The target is a thioredoxin domain-containing protein from Sordariomycetes.

Target sequence: MPRLSTVTHPRSWVVQFADKKVVLVSVPGAFTGTCSEKHLPGYLANLAKFKEKGVDKIVVIAYNDAYVMSAWGKAHGVQGDDILFFTDTNTEFSKRLGWMKGERTARYALVVDHETITYAEKEPAREVTVSSADAVLAAL

Starting design, a 76-residue minibinder and the first baseline: DEPSDSLIRLLIALMILFLIHYSENKGNEEKAEEYADFMVERVRSKFEEQGISPEEVEKEVREYFEIFMSMFRRSQ

Backbone model:
């Protein structure tokens, strides 16, 4: 059989993809009080524990544009690509989940493990509880 | 004609994982289109079991795909 299937083959990508474990964290806004003082710092302080539990990436989203999100990560001293900062453009993803806080994204966390959502919790109030790094780690 | 919660959760999981890979590939559009086609095929039978047409399957996958690609933004 020929070994000519060296093209960017979807099967190879999907195999790598299926074994990934990813945490997605949504916050109502970058540079805001609770998000900057408690929520994000909790994930930063626990990054080694997330890696020990096999988490490949942590993704942080908010309603802010991509430049604000990038600046927020830098302001907290985030280096490398273990934690990625993206905009939820026009809050479309959070809208489809129904997890909104007014016109902004709600505060929530998702875990994907082997193509399965293994954790999905939205904060009922302003406090960081079910979406905290500690709560997510406990569910891993 | 509406997907079950479990099927929507599968689609969300696949798209989150795709976002990571798309970011690692620096937003390569050809690879993104290949993966979109694959995702349609991966979920097609499950959508069909729920009575959702192949055309609607592709529409749903493409809508999520566009949302997730828009989260990735190259800045100068």
């Amino acid at each position: 059989m020929p070994r000519l299937s060296t093209v960017t083959h979807p099967r190879s990508w999907v195999v790598q993809f299926a074994d990934k474990k990813v945490v997605l964290v949504s916050v109502p806004g970058a540079f805001t009080g609770t998000c900057s003082e408690k929520h994000l710092p909790g994930y930063l302080a626990n990054l080694a524990k997330f890696k020990e539990k096999g988490v490949d990436k942590i993704v942080v989203i908010a309603y802010n544009d991509a430049y604000v999100m990038s600046a927020w990560g830098k302001a907290h001293g985030v280096q490398g690509d273990d934690i990625l900062f993206f905009t939820d453009t026009n809050t479309e993803f959070s809208k489809r989940l129904g997890w909104m806080k007014g016109e902004r994204t709600a505060r929530y966390a998702l875990v994907v493990d082997h193509e399965t959502i293994t954790y999905a919790e939205k904060e009922p109030a302003r406090e960081v509880t079910v979406s905290s790094a500690d709560a997510v780690l406990a569910a891993l | 004609d509406e997907p079950s919660d479990s099927l929507i959760r599968l689609l969300i999981a696949l798209m989150i994982l795709f976002l990571i890979h798309y970011s690692e590939n620096k937003g390569n559009e050809e690879k993104a289109e290949e993966y979109a086609d694959f995702m349609v095929e991966r979920v097609r039978s499950k959508f069909e079991e729920q009575g959702i047409s192949p055309e609607e399957v592709e529409k749903e996958v493409r809508e999520y795909f566009e949302i997730f690609m828009s989260m990735f933004r190259r800045s100068q």

The structures and the binding outcomes described here all come from a structure prediction model; none was measured.

## Trial 1: A13Y, E34H, E63D, I67V

Trial 1 combines the substitutions A13Y, E34H, E63D and I67V. Predicted binding is greatly reduced, and the baseline stays as it was. In the baseline, the binder's A13, on helix 1, lies against the target's V112 and E115. On helix 3, E63 forms a salt bridge with the target's R96, and I67 rests on E92, F93 and R96. E34, on helix 2, has no lasting contact. The model finds no reliable placement for the variant, so its new contacts cannot be read. One inference is that a tyrosine ring is too large for the space alanine fills, but the four changes are not separated here.

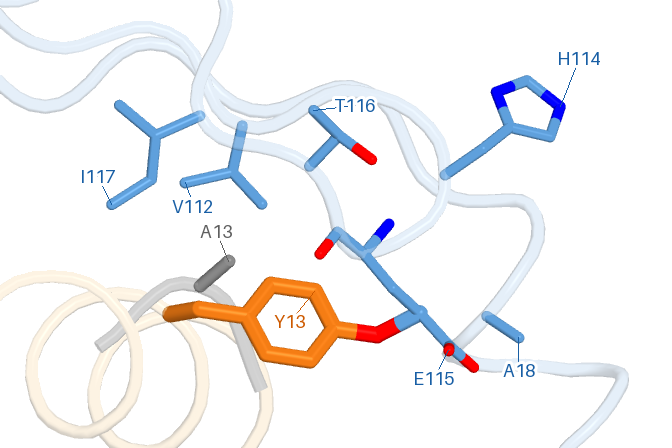
Close-up of A13Y, with the old side chain in gray, the new one in orange and the target's A18, V112, H114, E115, T116 and I117 in blue. These views use one predicted model apiece and draw its polar contacts as dashes; a bond that most other predictions lack is treated as absent in the text.

## Trial 2: A13M

Trial 2 makes a single substitution, A13M, on helix 1. The variant is a far poorer predicted binder, and the baseline is kept. A13 again starts against the target's V112 and E115, and again the model cannot place the variant with confidence. Because nothing else changes, the loss belongs to this position. Methionine is flexible and nonpolar, so polarity is an unlikely cause; the likelier inference is size, with the longer side chain crowding a place that suits alanine.

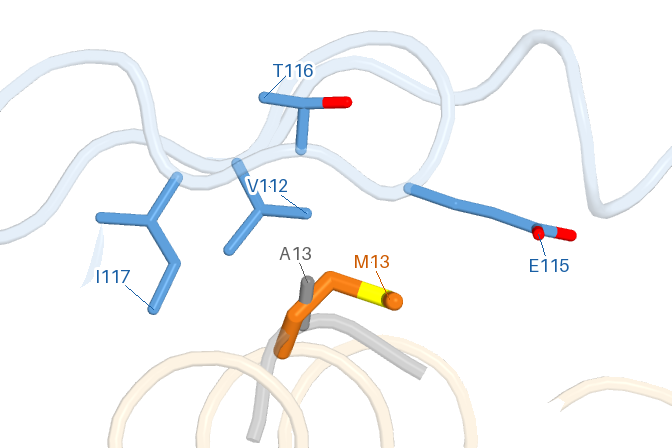
Close-up of A13M, with the target's V112, E115, T116 and I117.

## Trial 3: I20P

Trial 3 makes the single substitution I20P on helix 1. Predicted binding is improved, and P20 is carried forward into the new baseline. I20 touches the target's V22 and K57; P20 keeps both and adds L84. Elsewhere the picture is mixed. The binder's Y35 gains contact with the target's V14, but E60 and E63 lose their salt bridges with R96, and E24 now sits near D81, which has the same charge. The added nonpolar contact with L84 may help, but the contacts as a whole do not clearly explain the gain.

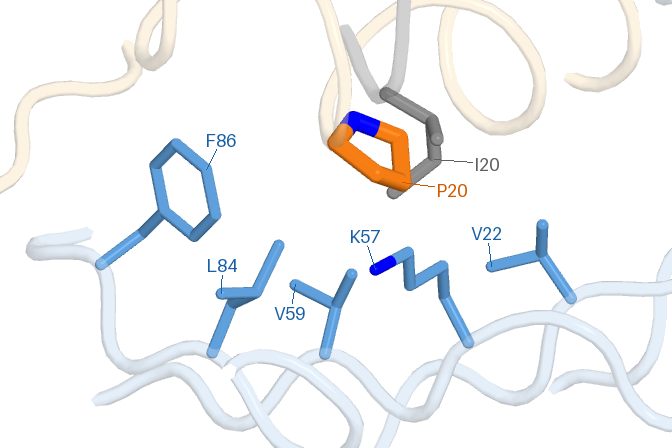
Close-up of I20P, with the target's V22, K57, V59, L84 and F86.

## Trial 4: L10Y, K31L, F72I

Trial 4 combines L10Y, K31L and F72I. The result is a better predicted binder, and all three substitutions join the baseline. On helix 1, L10 only grazes the target's E115, whereas Y10 forms a hydrogen bond with it. In the loop after helix 1, residue 31 rests on the target's W13 both as lysine and as leucine. On helix 3, F72 touches I61, F86, D88 and F93, while the smaller I72 keeps only F86. A plausible inference is that tyrosine's polar hydroxyl suits the acidic E115 better than leucine does, though no variant isolates that effect.

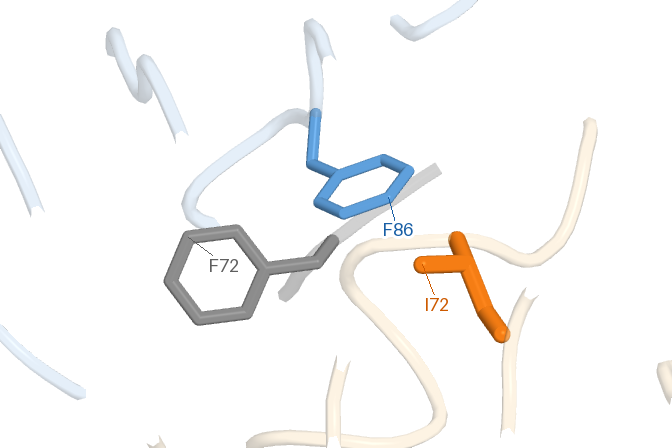
Close-up of F72I, with the old binder laid onto the new pose and the target's F86 shown.

## Trial 5: L14E, H21N, L31I

Trial 5 combines L14E, H21N and L31I. Predicted binding falls steeply, and none of the three is kept. In the baseline, L14 on helix 1 lies against the target's F17 and E115, while H21, further along the same helix, and L31, in the loop, both touch W13. The variant has no placement the model trusts. The most evident mismatch is L14E, which would bring a negative charge towards the target's negative E115. That is an inference, and the other two substitutions may contribute.

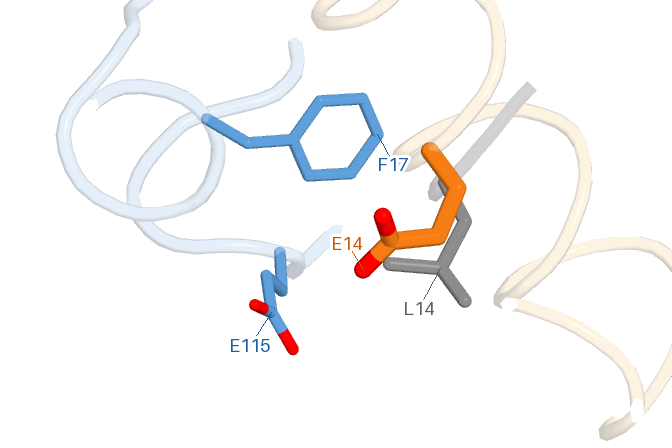
Close-up of L14E, with the variant laid onto the earlier design's pose and the target's F17 and E115 shown.

## Trial 6: P20K, Y64W, I72L

Trial 6 combines P20K, Y64W and I72L. This is a far poorer predicted binder, so the baseline does not change. On helix 1, P20 touches the target's K57 and L84; K20 touches D56 and K57 instead. On helix 3, W64 keeps the contact with R96 and adds F93, and L72 stays on F86. The binder also settles differently on the target, and R9 loses its hydrogen bond to the backbone of I117. Placing a lysine beside the target's K57 sets like charges together, which may be part of the cost, although D56 could offset it.

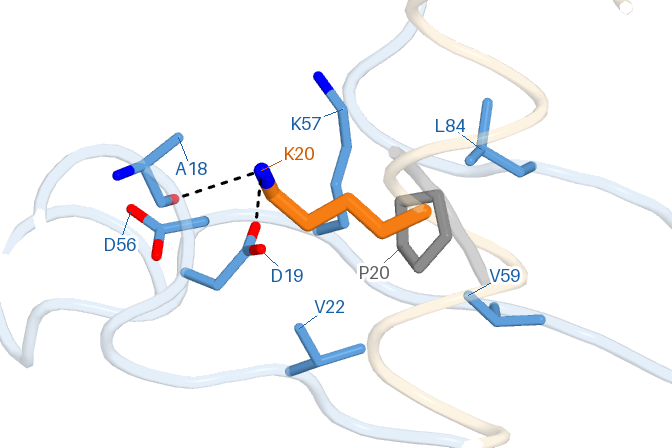
Close-up of P20K, with the target's A18, D19, V22, D56, K57, V59 and L84.

## Trial 7: L17F, Y64G, F68N

Trial 7 combines L17F, Y64G and F68N. Predicted binding is greatly reduced, and the baseline stands. L17, on helix 1, has broad contact with the target's F17, K20, V22, V112 and E115. On helix 3, Y64 lies on R96 and F68 on F93. No trustworthy placement emerges for the variant. Two of the changes remove an aromatic ring from helix 3, and asparagine is a polar partner for the nonpolar F93. Lost aromatic and nonpolar contact is therefore a reasonable inference, but the trial cannot say which substitution matters most.

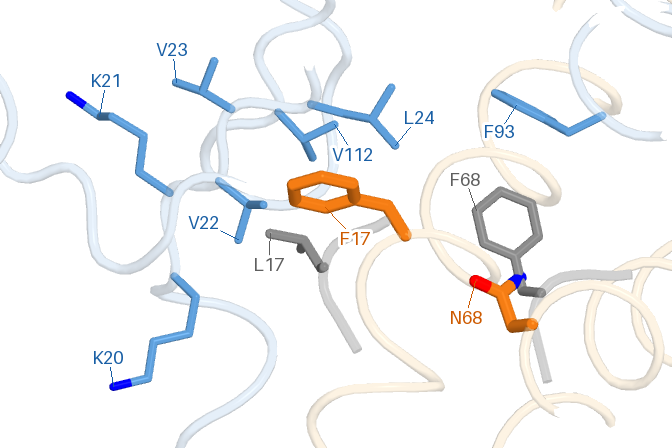
Close-up of L17F and F68N, with the variant laid onto the earlier design's pose and the target's K20, K21, V22, V23, L24, F93 and V112 shown.

## Trial 8: R9L, E30G, F38L, R74S

Trial 8 combines R9L, E30G, F38L and R74S. Predicted binding is improved, and all four substitutions enter the baseline. Locally, most of them give up contact. On helix 1, R9 loses its hydrogen bond to the backbone of the target's I117, and L9 only grazes that residue. On helix 2, F38 touches W13, V14 and F17, but L38 keeps only W13. On helix 3, R74 leaves Y67, and S74 makes only light contact with A66, T87 and T89. Residue 30, in the loop, has no lasting contact either way. Elsewhere, P20 gains V59, E24 gains L84 and M71 gains F86. These contacts do not settle why the design improves.

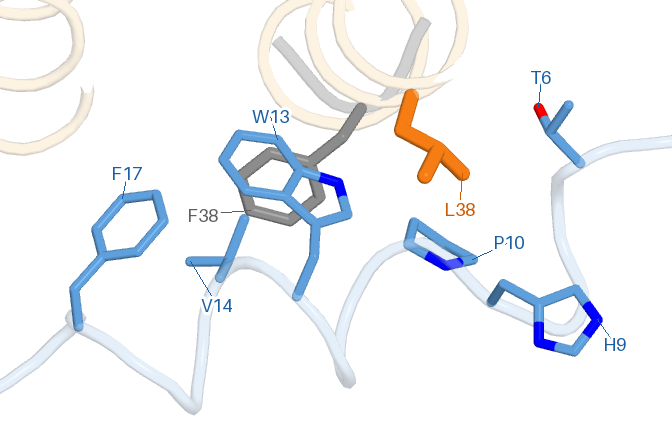
Close-up of F38L, with the target's T6, H9, P10, W13, V14 and F17.

## Trial 9: P3V, F18M, N28D

Trial 9 combines P3V, F18M and N28D. The variant is a poorer predicted binder, and the baseline is retained. Residues 3 and 28 lie in loops and have no lasting target contact before or after. On helix 1, F18 only brushes the target's F17, while M18 rests on both W13 and F17. That local gain comes with losses along the same helix: A13 leaves E115 and T116, and S23 leaves F86. The weakened contact around A13 may outweigh what M18 adds, though this is only an inference.

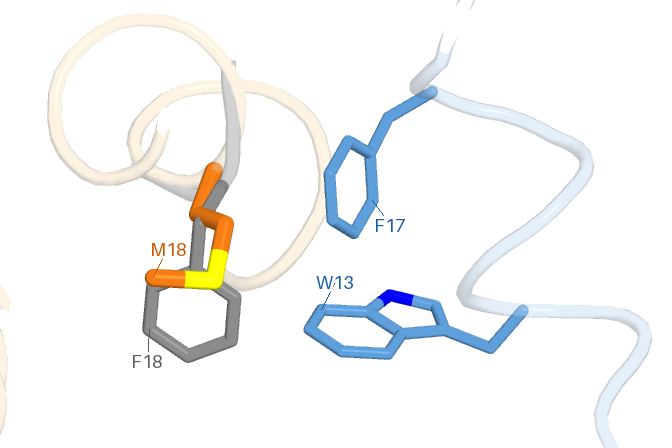
Close-up of F18M, with the target's W13 and F17.

## Trial 10: L9A, F18Y, L19Q, D37N

Trial 10 combines L9A, F18Y, L19Q and D37N. Predicted binding is greatly reduced, and the baseline is unchanged. The first three substitutions are on helix 1. A9 touches the target's T116 and I117, and Y18 gains W13. L19, however, rests on F86, and Q19 has only slight contact with L84 and F86. Residue 37, on helix 2, has no lasting contact in either form. The binder's position also changes, and A13 loses E115 and T116. A polar glutamine is a poor match for nonpolar F86, which may contribute, but the combination hides each separate effect.

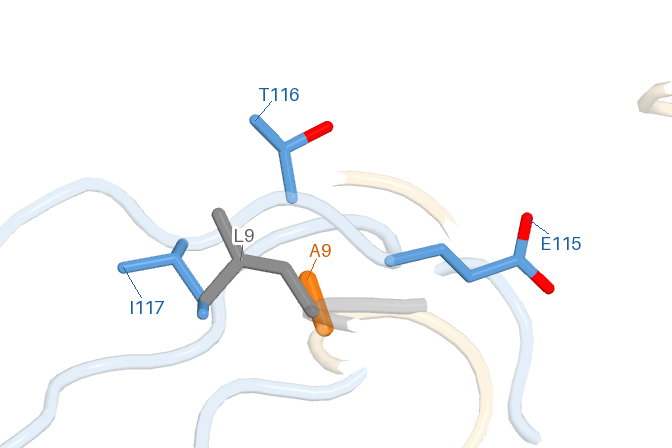
Close-up of L9A, with the old binder laid onto the new pose and the target's E115, T116 and I117 shown.

## Trial 11: E24L, L38N, R42E, E63D

Trial 11 combines E24L, L38N, R42E and E63D. Predicted binding is reduced, and the baseline remains. On helix 1, L24 keeps the target's D81 and L84 and adds K57, while removing a like charge near D81. On helix 2, N38 has only faint contact with W13, and E42 loses the salt bridge that R42 forms with E115. On helix 3, D63 keeps its salt bridge with R96 but loses the wider contact. Replacing a positive charge with a negative one opposite E115 is a likely cost, though not one this trial isolates.

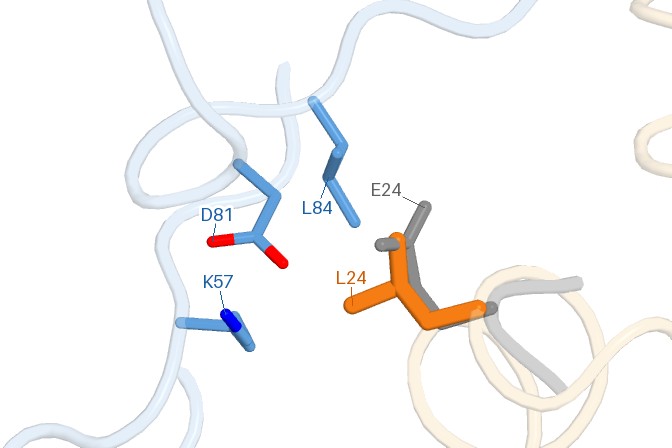
Close-up of E24L, with the target's K57, D81 and L84.

## Trial 12: I16V

Trial 12 makes the single substitution I16V on helix 1. The variant is a poorer predicted binder, and I16 stays in the baseline. I16 rests on the target's V22, L24, L110 and V112, all nonpolar. V16 keeps V22, L24 and V112 but no longer reaches L110. On helix 2, L38 exchanges W13 for P10. Valine is nonpolar too, so the inference is about size: the smaller side chain covers less of this greasy patch.

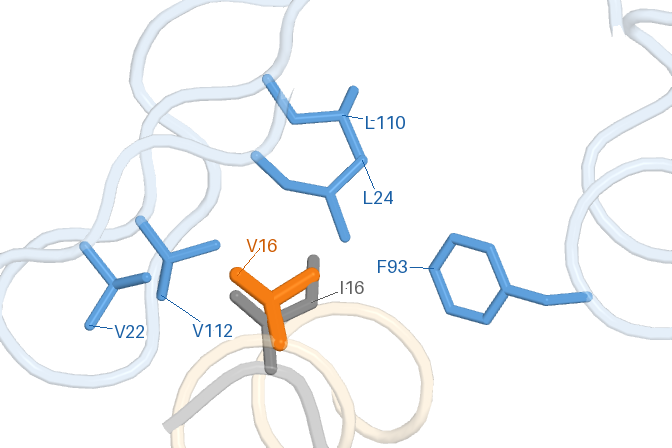
Close-up of I16V, with the target's V22, L24, F93, L110 and V112.

## Trial 13: Y10R

Trial 13 makes the single substitution Y10R on helix 1. Predicted binding drops sharply, and Y10 is kept. Tyrosine both hydrogen-bonds to the target's E115 and lies against it; arginine forms a salt bridge there instead. Opposite charges alone would suggest a good match, so charge does not explain the result. Contacts elsewhere are lost too: I16 leaves L110, E24 leaves L84 and M71 leaves F86. One tentative inference is that tyrosine's aromatic surface matters here as well as its polar group.

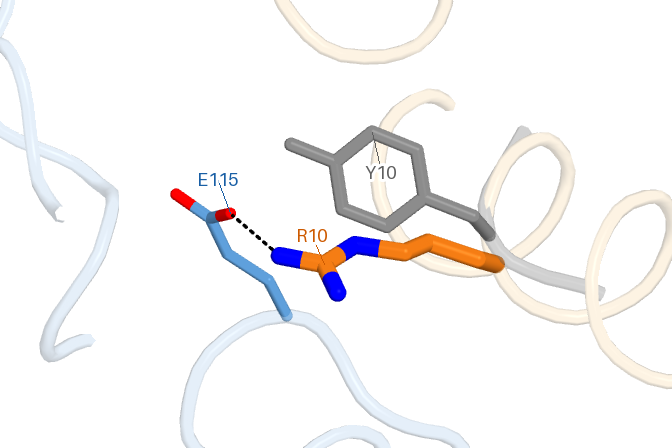
Close-up of Y10R, with the target's E115.

## Trial 14: E63Q, I67K, I72M, S75Y

Trial 14 combines E63Q, I67K, I72M and S75Y, all on helix 3. The result is a far poorer predicted binder, and the baseline is kept. E63 loses its salt bridge with the target's R96 when it becomes glutamine. I67 rests on E92, F93 and R96, but K67 only skims R96. Residues 72 and 75 exchange light contacts for none that last, and the binder moves on the target. Removing a negative charge and adding a positive one near R96 is a plausible cause, shared with the other changes.

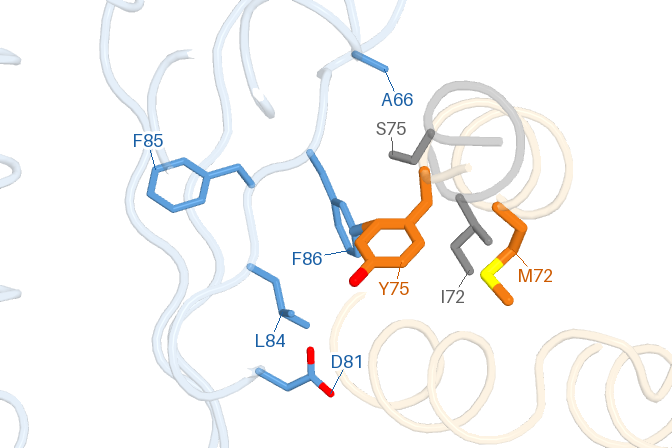
Close-up of S75Y and I72M, with the target's A66, D81, L84, F85 and F86.

## Trial 15: S75P

Trial 15 makes the single substitution S75P, near the end of helix 3. Predicted binding is reduced, and S75 stays. Serine has light contact with the target's A66, F85 and F86, whereas proline rests more firmly on A66 and Y67. The local contact therefore does not account for the loss. Further away, E24 loses L84, and M71 exchanges F86 for T87. Those shifts may matter, but the contacts leave the cause open.

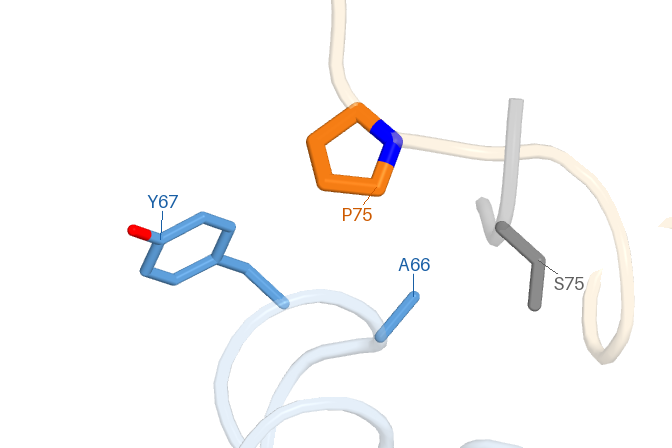
Close-up of S75P, with the old binder laid onto the new pose and the target's A66 and Y67 shown.

## Trial 16: A32I, R42K, F47L

Trial 16 combines A32I, R42K and F47L, all on helix 2. The variant is a poorer predicted binder, and the baseline holds. Residue 32 has no lasting contact in either form, and L47 gains only a trace of contact with the target's L4. K42 keeps the salt bridge with E115 but exchanges V14 for W13. The binder also shifts, and Y10 no longer lies against E115. Since the charge at residue 42 is preserved, the weakened contact at Y10 is a more likely contributor, though the cause is not isolated.

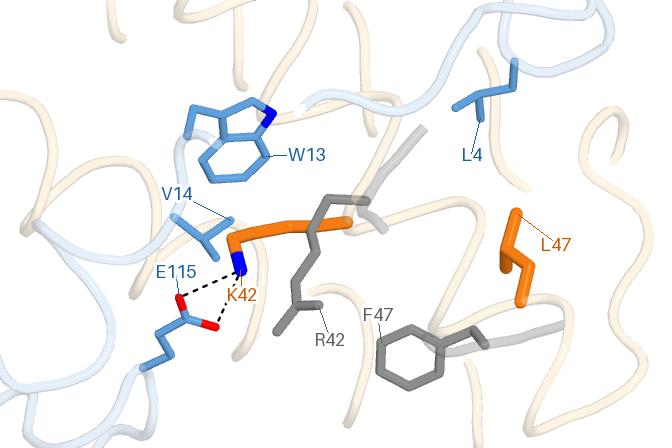
Close-up of R42K and F47L, with the target's L4, W13, V14 and E115.

## Trial 17: F18M, R42K, S75P

Trial 17 combines F18M, R42K and S75P. Predicted binding is again reduced, and none of them is carried forward. M18, on helix 1, touches the target's W13 and F17. K42, on helix 2, keeps both V14 and the salt bridge with E115. P75, on helix 3, rests on Y67. As when S75P was made alone, E24 loses L84 and M71 loses F86. That substitution may therefore account for much of the result, although the other two cannot be cleared.

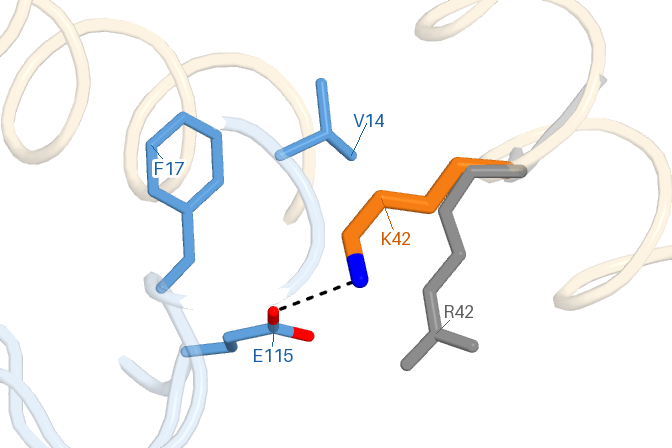
Close-up of R42K, with the target's V14, F17 and E115.

## Trial 18: L9R, P20V, D37E

Trial 18 combines L9R, P20V and D37E. Predicted binding is essentially unchanged, and the baseline is kept. On helix 1, R9 regains the hydrogen bond to the backbone of the target's I117, and V20 keeps V22 and K57 but loses V59. Residue 37, on helix 2, has no lasting contact as either acid. I16 also loses L110, and L17 loses V22. Gains and losses may simply balance; at residue 20, one nonpolar side chain replaces another.

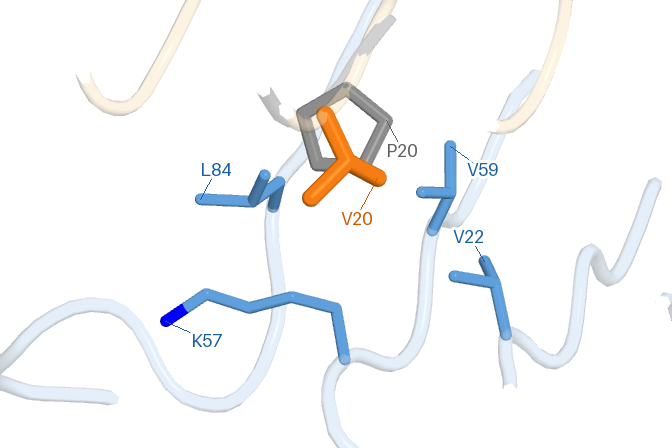
Close-up of P20V, with the target's V22, K57, V59 and L84.

## Trial 19: A13P, L17Y, P20L, S74T

Trial 19 combines A13P, L17Y, P20L and S74T. The variant is a poorer predicted binder, and the baseline stays. Local contact looks richer. On helix 1, P13 adds the target's I117, Y17 hydrogen-bonds to the backbone of K20 and H114, and L20 keeps the contacts of P20. On helix 3, T74 hydrogen-bonds to T89. Yet I16 loses L110 and V112, and E24 loses L84. Reduced nonpolar contact at I16 may offset the new hydrogen bonds, but no single substitution can be blamed.

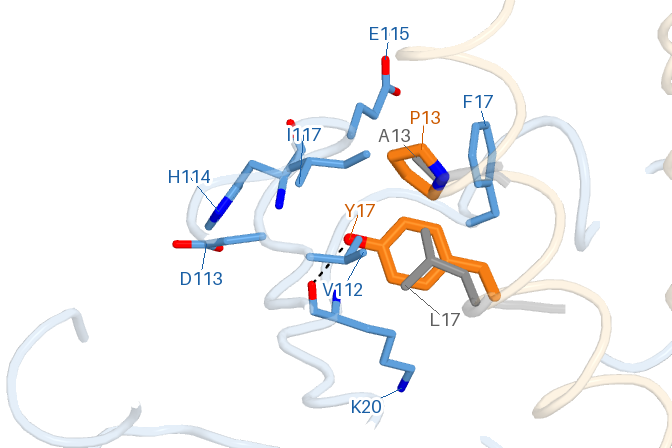
Close-up of L17Y and A13P, with the target's F17, K20, V112, D113, H114, E115 and I117.

## The final design

The best design is the baseline set in trial 8, carrying L10Y, I20P, K31L, F72I, R9L, E30G, F38L and R74S. It is a far better predicted binder than the starting design.

Final design: DEPSDSLILYLIALMILFLPHYSENKGNEGLAEEYADLMVERVRSKFEEQGISPEEVEKEVREYFEIFMSMIRSSQ

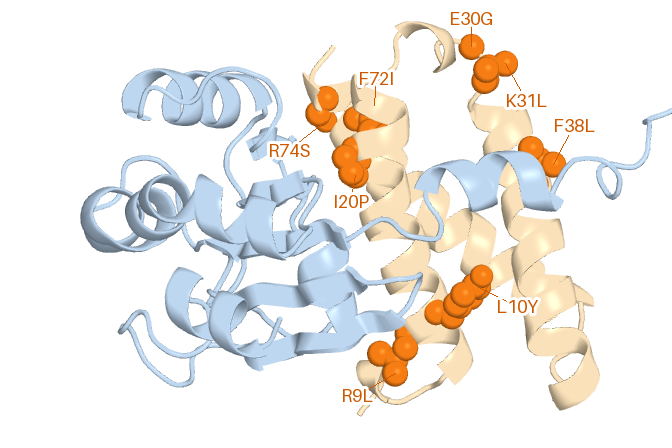
The whole final complex, with the target in pale blue, the binder in pale orange and the side chains that differ from the start as orange spheres.

## What this target wants from a binder

The predictions favor a nonpolar helix 1 against the target's V22, L24, L110 and V112. Isoleucine at 16 is supported by a single substitution, since valine alone is poorer. Residue 13 should stay small: methionine alone is far poorer, and larger residues also fail in combinations. At residue 10, tyrosine beside E115 is favored over arginine. Proline at 20 improves on isoleucine; valine there appears tolerable, while lysine appears only in a far poorer combination. Leucine at 14, 17 and 19 is the safer choice, though their replacements were never tested alone.

On helix 2, a positive residue at 42 suits E115. Lysine preserves the salt bridge, so a preference for arginine remains unproven. Leucine at 38 keeps contact with W13.

On helix 3, the predictions favor an acid at 63 facing R96, with nonpolar or aromatic residues at 64, 67 and 68 near F93 and R96. This rests on combined substitutions. Serine at 75 is better supported, because proline alone is poorer.

The things to avoid are bulk at 13, negative charge facing E115, positive charge near R96 and polar groups against F86 or F93. An added local contact is not enough by itself: several variants gain one and are still predicted to bind less well.